Designing a minibinder for a GFA family protein

The target is a GFA family protein from Paracoccaceae, with the sequence: MSETTGHCLCGQIRWAFDGPRLWQKYCHCESCRRNCAAPVTAFVAVPVKQFRWIRREPAFYESSPGVVRRFCPTCGTPVAYSWEGLPEEIHVYATGLTDPHDFVPEAHDFWNERLAWLPLADDLPKETA

The starting binder is: GESRRERLERELRYYEEQKERVIKEARRHVHGLGRSAKMKKLAAELKVLRRIIKRIREELEAI

Predicted complex (target, then binder):
Amino acid sequence: MSETTGHCLCGQIRWAFDGPRLWQKYCHCESCRRNCAAPVTAFVAVPVKQFRWIRREPAFYESSPGVVRRFCPTCGTPVAYSWEGLPEEIHVYATGLTDPHDFVPEAHDFWNERLAWLPLADDLPKETA
Amino acid sequence: GESRRERLERELRYYEEQKERVIKEARRHVHGLGRSAKMKKLAAELKVLRRIIKRIREELEAI
Repeated sequence: MSETTGHCLCGQIRWAFDGPRLWQKYCHCESCRRNCAAPVTAFVAVPVKQFRWIRREPAFYESSPGVVRRFCPTCGTPVAYSWEGLPEEIHVYATGLTDPHDFVPEAHDFWNERLAWLPLADDLPKETA
Repeated sequence: GESRRERLERELRYYEEQKERVIKEARRHVHGLGRSAKMKKLAAELKVLRRIIKRIREELEAI
């Protein structure tokens, strides 16, 4: 069974997971844009039981009660999102995968918050919040 | 009629189905937490549902 891996910019924070992904989606929300300094983010949701940090755990910031945004303390790369209300899943970024093309998005979340200067024209469902 | 075990098992299925519906809805909004009254409501619903399910599972184990 092959593992999927990813890492931060400097390589000090690494992760691995195996098995099926829970879901894969884009997010256009303002919080994700500010956290990642990007016009849109791409998430891969993974069961916590099939996920591990390799060697070193990231630093974290609690941005709201029970919401934890993890990042590399050396290079600042955002690496994961989690929420205590969904304790069985952790969300990593497709852009942090060792193979960043290994990403099959299913939908766009928070489409109503998208930045109009980045036009996207795929046929995926576009959900509003 | 329905035995105590059968009633508890039926209630467990009902609340687990409700929890799954709330989880699916929460997944659509999870990254916008802290900015939405809807997300506060969903979080509270999940907390209540998990508490009910835990209690029912404990009662079933005690039979």

All structures and binding outcomes here are computed predictions, not measurements.

Is predicted binding up, down or flat after the binder's His31→Ile? Down. Both side chains reach from the binder's loop to the target's Trp23, Cys27, Phe43, Tyr81 and His91, but isoleucine loses the contact with Cys32 and cannot hydrogen-bond to His91. This largely hydrophobic pocket seems to want a polar partner too. The starting design remains the current lead.

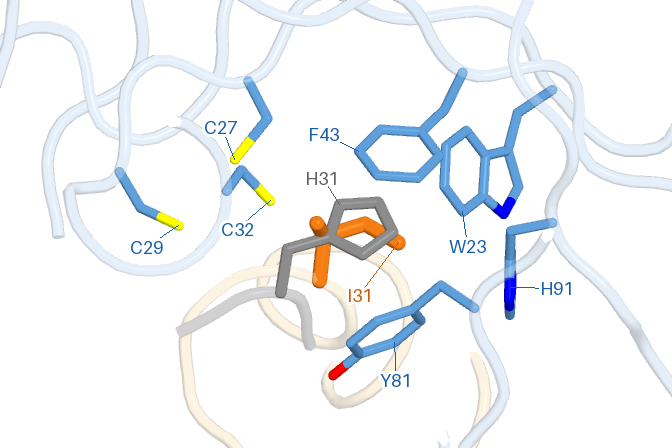
His31→Ile near the target's Trp23, Phe43, Tyr81 and His91, with the old side chain gray, the new one orange and the target's residues blue. Dashes in these pictures mark polar contacts in a single prediction; the text counts only contacts that most of the models share.

How do Met39→Arg and Leu46→Met, in the binder's second helix, affect the computed favourability of binding? It goes up. Arginine still lies against the target's Trp83, while position 46 moves from Trp83 to Pro87. The binder's Lys19 also gains a salt bridge to the target's Glu88, though its Arg50 loses a hydrogen bond to the Gly85 backbone. Neither change can be credited alone, and both enter the current lead.

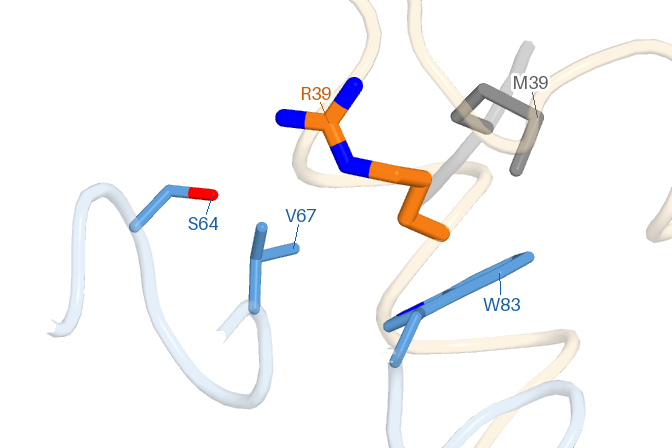
Met39→Arg with the target's Ser64, Val67 and Trp83.

What is the binding outcome of Gly32→Pro with Leu33→Asp in the binder's loop? Improved binding is predicted. The old residues only graze the target. Proline now rests against its Cys29 and Phe110, while aspartate hydrogen-bonds to Ser31, Ser63 and Ser64 and forms a salt bridge with Arg69. The binder's His31 adds backbone hydrogen bonds to the target's Arg69 and Tyr81. A carboxylate suits this polar patch, and proline may stiffen the loop. Both changes are carried forward.

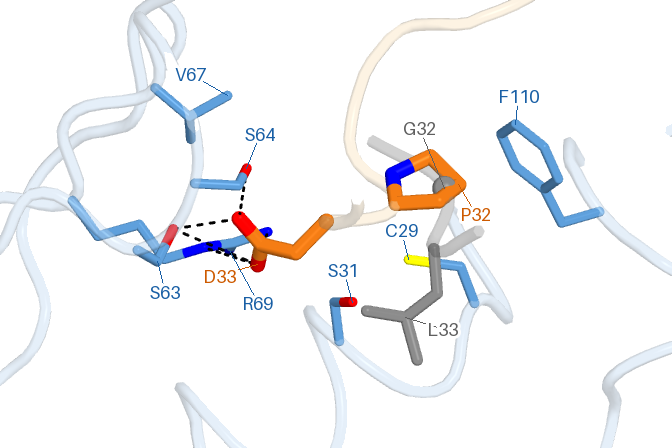
Leu33→Asp and Gly32→Pro among the target's Cys29, Ser31, Ser63, Ser64, Arg69 and Phe110.

Following Ala26→Phe, how does the binder compare with the current lead? It is predicted to bind far worse. Alanine, in the first helix, fits against the target's Trp83 and Leu86, whereas the phenylalanine variant cannot be placed reliably on the target. There is probably no room for a ring, and alanine stays.

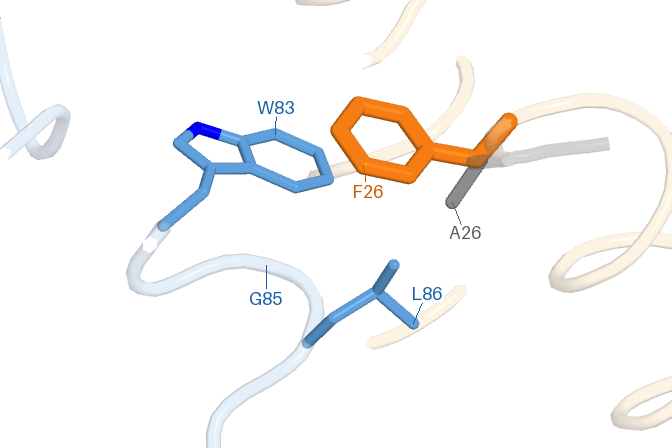
Ala26→Phe beside the target's Trp83, Gly85 and Leu86.

Which way does predicted binding move after Ser36→Leu? Sharply down. This loop serine has no lasting contact, and leucine reaches the target's Pro65. However, the binder's Arg27 and Val30 lose the target's Leu86, and its Ala43 loses Glu84. The new contact may pull the binder out of position, and the change is dropped.

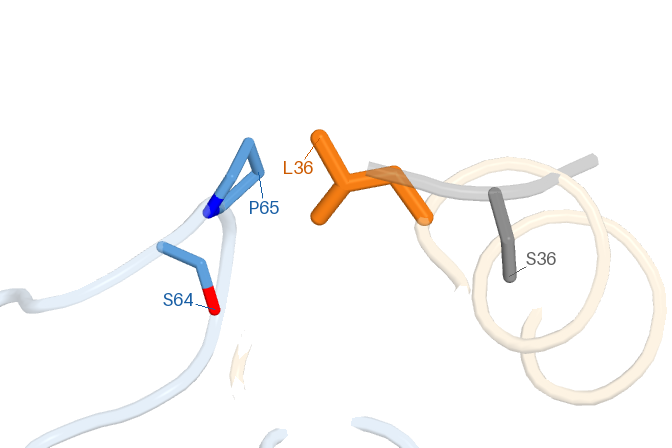
Ser36→Leu with the target's Ser64 and Pro65.

What do Val30→Ala and Pro32→Ile do to the computed favourability of binding? They leave it about the same. In the loop, alanine only brushes the target's Tyr81, Trp83, Leu86 and His91, where valine sits snugly, and isoleucine keeps proline's contacts with Cys29 and Phe110. The binder's His31 settles against the target's His91. The changes could be neutral or could cancel out, and the current lead stands.

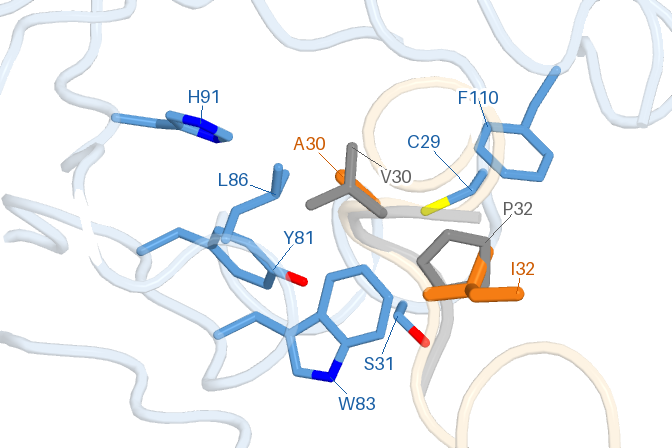
Val30→Ala and Pro32→Ile near the target's Cys29, Tyr81, Trp83, Leu86, His91 and Phe110.

How does Arg27→Lys turn out? Binding is predicted to be impaired. From the first helix, arginine lies against the target's Trp23 and Leu86 and forms a salt bridge with Glu89. Lysine hardly engages any of them. Positive charge alone appears insufficient, perhaps because the reach and flat guanidinium group of arginine matter, so arginine is kept.

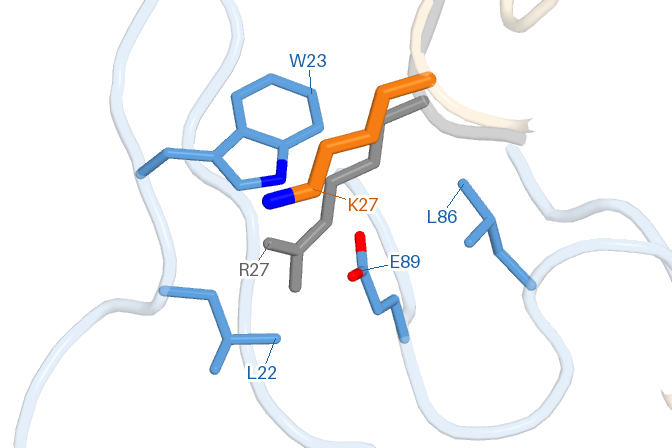
Arg27→Lys with the target's Trp23, Leu86 and Glu89.

With Ile23→Leu and Val30→Phe, how does the binder measure up to the current lead? It is expected to bind much worse. Leucine, in the first helix, loosens isoleucine's contact with the target's Leu86. Phenylalanine keeps valine's partners and adds Trp23 and a backbone hydrogen bond to Tyr81. Those gains do not explain the result, though a bulky ring could strain the loop. Neither change is kept.

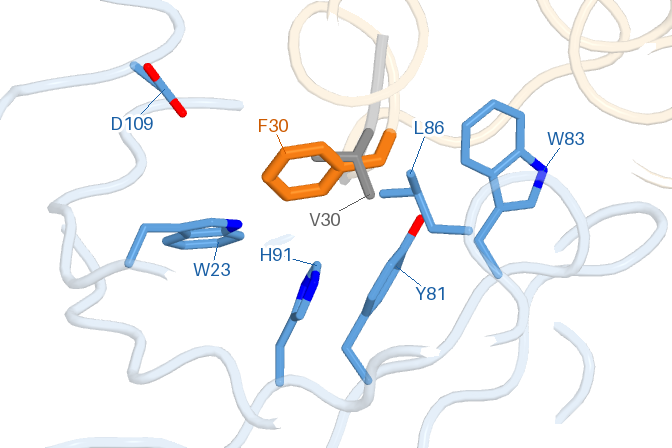
Val30→Phe among the target's Trp23, Tyr81, Trp83, Leu86 and His91.

Is predicted binding up, down or flat after Ile23→Phe with Asp33→Ser? Far down. The variant has no dependable position on the target. Serine lacks the charge that pairs aspartate with the target's Arg69, and phenylalanine may crowd Leu86, where isoleucine fits. Either could be responsible, and both are discarded.

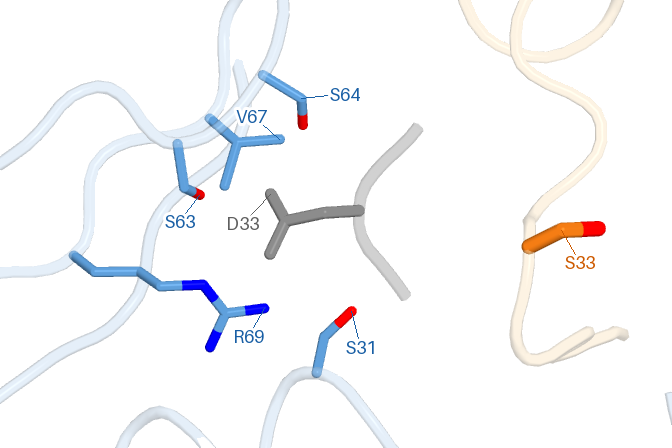
Asp33→Ser, laid onto the earlier design's pose, with the target's Ser31, Ser63, Ser64 and Arg69.

How is the computed favourability of binding affected by Ile23→Leu with Val30→Leu? It falls steeply. Leu23 keeps contact with the target's Leu86, and Leu30 gains a backbone hydrogen bond to Tyr81 but loses His91. The binder's Ala26 and Arg27 also come away from the target's Leu86. Extra bulk at position 30 may displace the first helix, although Ile23→Leu accompanies both larger residues and could share the blame. The current lead is retained.

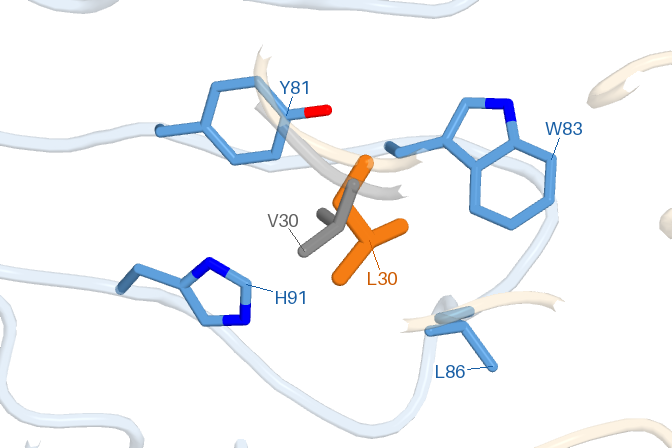
Val30→Leu with the target's Tyr81, Trp83, Leu86 and His91.

What comes of Val30→Leu together with His31→Leu? Severely impaired binding is predicted, and no trustworthy binding arrangement emerges. Leucine cannot replace histidine's hydrogen bond to the target's His91, and position 30 is again enlarged beside Tyr81 and Trp83. The two effects cannot be separated, and the pair is set aside.

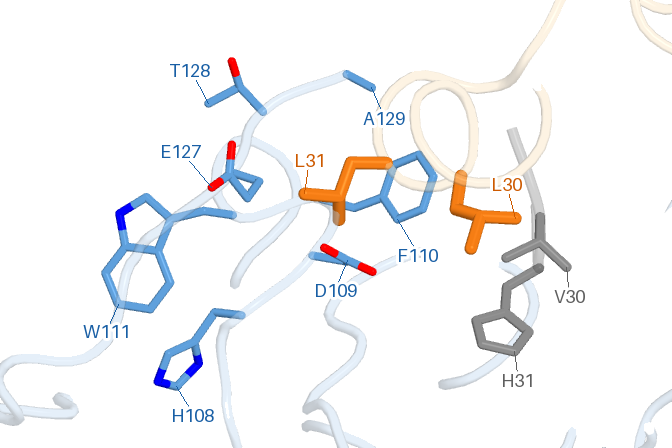
His31→Leu and Val30→Leu, laid onto the earlier design's pose, with the target's His108, Asp109, Phe110 and Trp111.

Following Lys19→Leu and Leu42→Tyr, how does the binder compare with the current lead? It is modelled to bind worse. The first helix loses its salt bridge from Lys19 to the target's Glu88, and the second loses Leu42's contact with Trp83. Neither replacement finds a steady partner, and the binder's Ala26 slips off the target's Trp83 and Leu86. These losses plausibly outweigh the gains elsewhere, and the old residues stay.

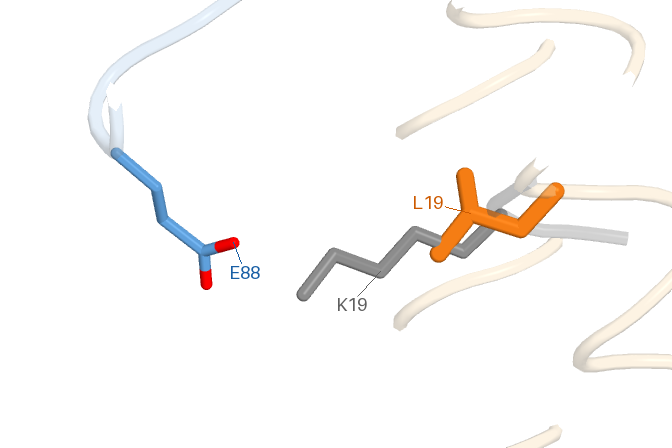
Lys19→Leu beside the target's Glu88.

Where does predicted binding go after His31→Ser with Arg50→Leu? Down. Serine makes only glancing contact in the pocket around the target's Cys27, Phe43 and Tyr81, and loses histidine's hydrogen bonds. Leucine, in the second helix, gives up arginine's salt bridge with the target's Glu88 and scarcely reaches Pro87. Either loss could account for the decline, and neither change is adopted.

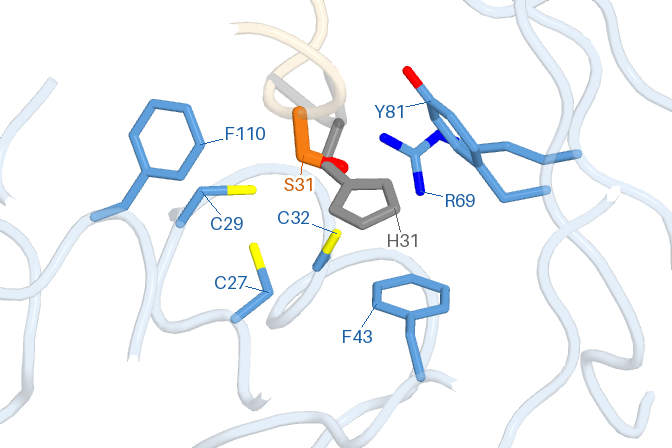
His31→Ser among the target's Cys27, Cys32, Phe43, Arg69 and Tyr81.

What happens to the computed favourability of binding with Arg28→Val and Asp33→Val? It drops a long way. Position 28, in the first helix, is marginal to the interface with either residue. Val33 keeps the backbone hydrogen bond to the target's Ser31 but loses the bonds to Ser63 and Ser64 and the salt bridge with Arg69. That makes losing aspartate the likelier cause, and the current lead holds.

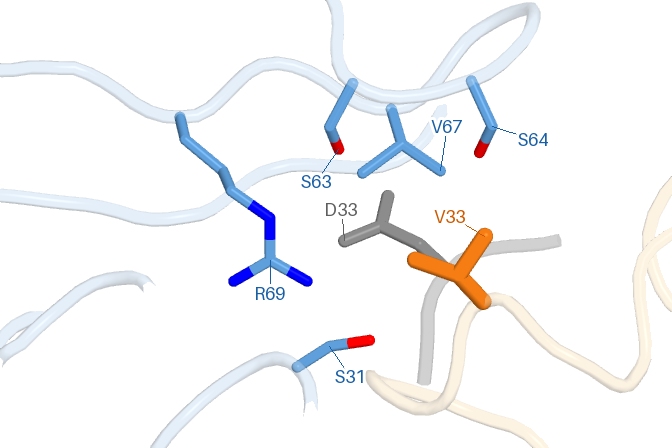
Asp33→Val with the target's Ser31, Ser63, Ser64 and Arg69.

What is the binding outcome of Met46→Ser? Weaker binding is predicted. Methionine extends from the second helix to the target's Pro87, which serine only skims, and the binder's Ala43 loses the target's Glu84. A longer, nonpolar side chain seems needed to span the gap, so methionine stays.

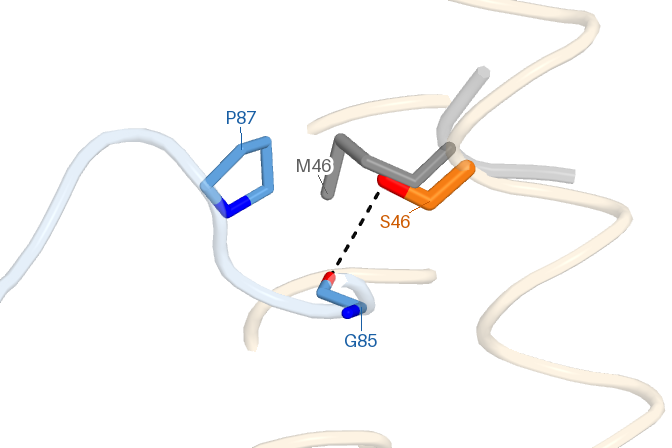
Met46→Ser near the target's Gly85 and Pro87.

With Val30→Ala alone, how does the binder compare with the current lead? It is predicted to bind better. Alanine keeps the target's Trp83 but gives up Tyr81, Leu86 and His91, while the binder's His31 gains close contact with that same His91. A smaller neighbour may let the histidine seat more fully. The flat result of the earlier round now suggests that Pro32→Ile offset this benefit. Ala30 joins the current lead.

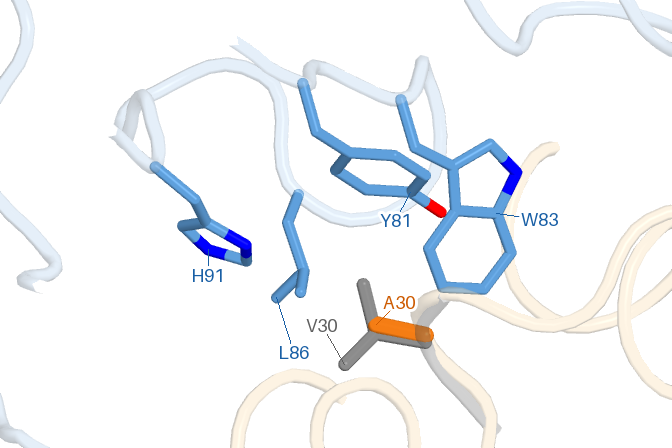
Val30→Ala with the target's Tyr81, Trp83, Leu86 and His91.

Is predicted binding up, down or flat after Lys19→Arg with Pro32→Asp? Down. Arginine preserves the salt bridge to the target's Glu88. Aspartate keeps Phe110 but loses Cys29, and brings a negative charge close to the target's Glu113. Repulsion and the loss of proline's rigidity are plausible causes, though neither change is tested alone. Both are left out.

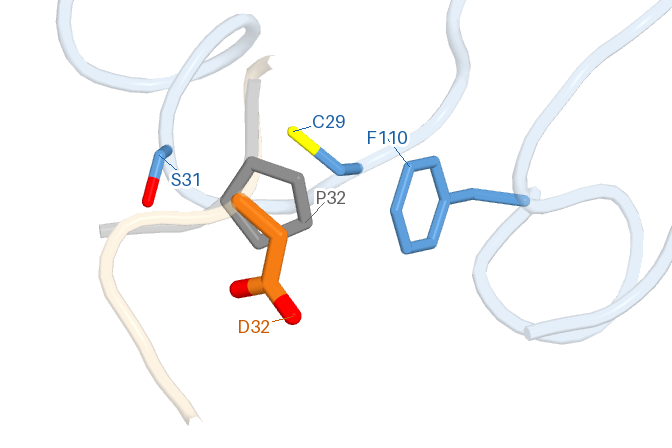
Pro32→Asp beside the target's Cys29, Ser31 and Phe110.

The best design overall carries Val30→Ala, Gly32→Pro, Leu33→Asp, Met39→Arg and Leu46→Met. It is predicted to bind far better than the starting design, with a confidently modelled interface.

Its sequence is: GESRRERLERELRYYEEQKERVIKEARRHAHPDGRSAKRKKLAAEMKVLRRIIKRIREELEAI

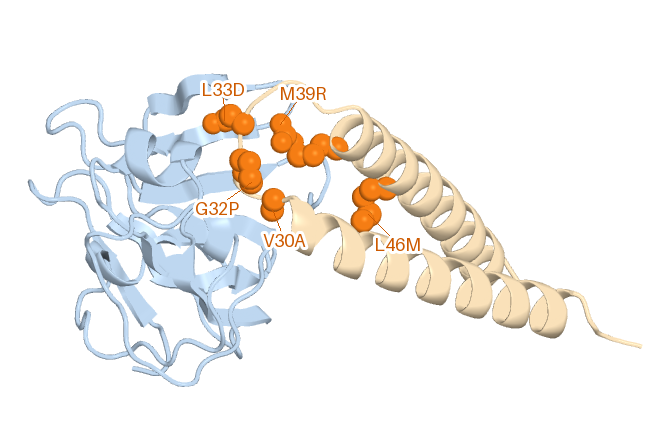
The final complex, with the target pale blue, the binder pale orange and the side chains that differ from the start as orange spheres.

What does this target want from a binder? The predictions favor a closely fitted loop. The binder's His31 fills the pocket at the target's Cys27, Phe43 and Tyr81 while hydrogen-bonding to His91, and its Asp33 supplies a carboxylate for the target's Ser63, Ser64 and Arg69. Position 30 does best with a small alanine, and position 32 with proline against the target's Cys29 and Phe110.

On the helices, the predictions favor nonpolar contact around the target's Trp83, Leu86 and Pro87, supplied by the binder's Ile23, Ala26, Leu42 and Met46, with Arg39 also lying against Trp83. Positive side chains complete the interface: the binder's Arg27 pairs with the target's Glu89, and its Lys19 and Arg50 with Glu88.

The predictions argue against phenylalanine at binder position 26, lysine at 27, isoleucine at 31, leucine at 36 and serine at 46. On evidence from paired changes, they also disfavor enlarging position 30, putting an acid at 32 and removing the acid at 33.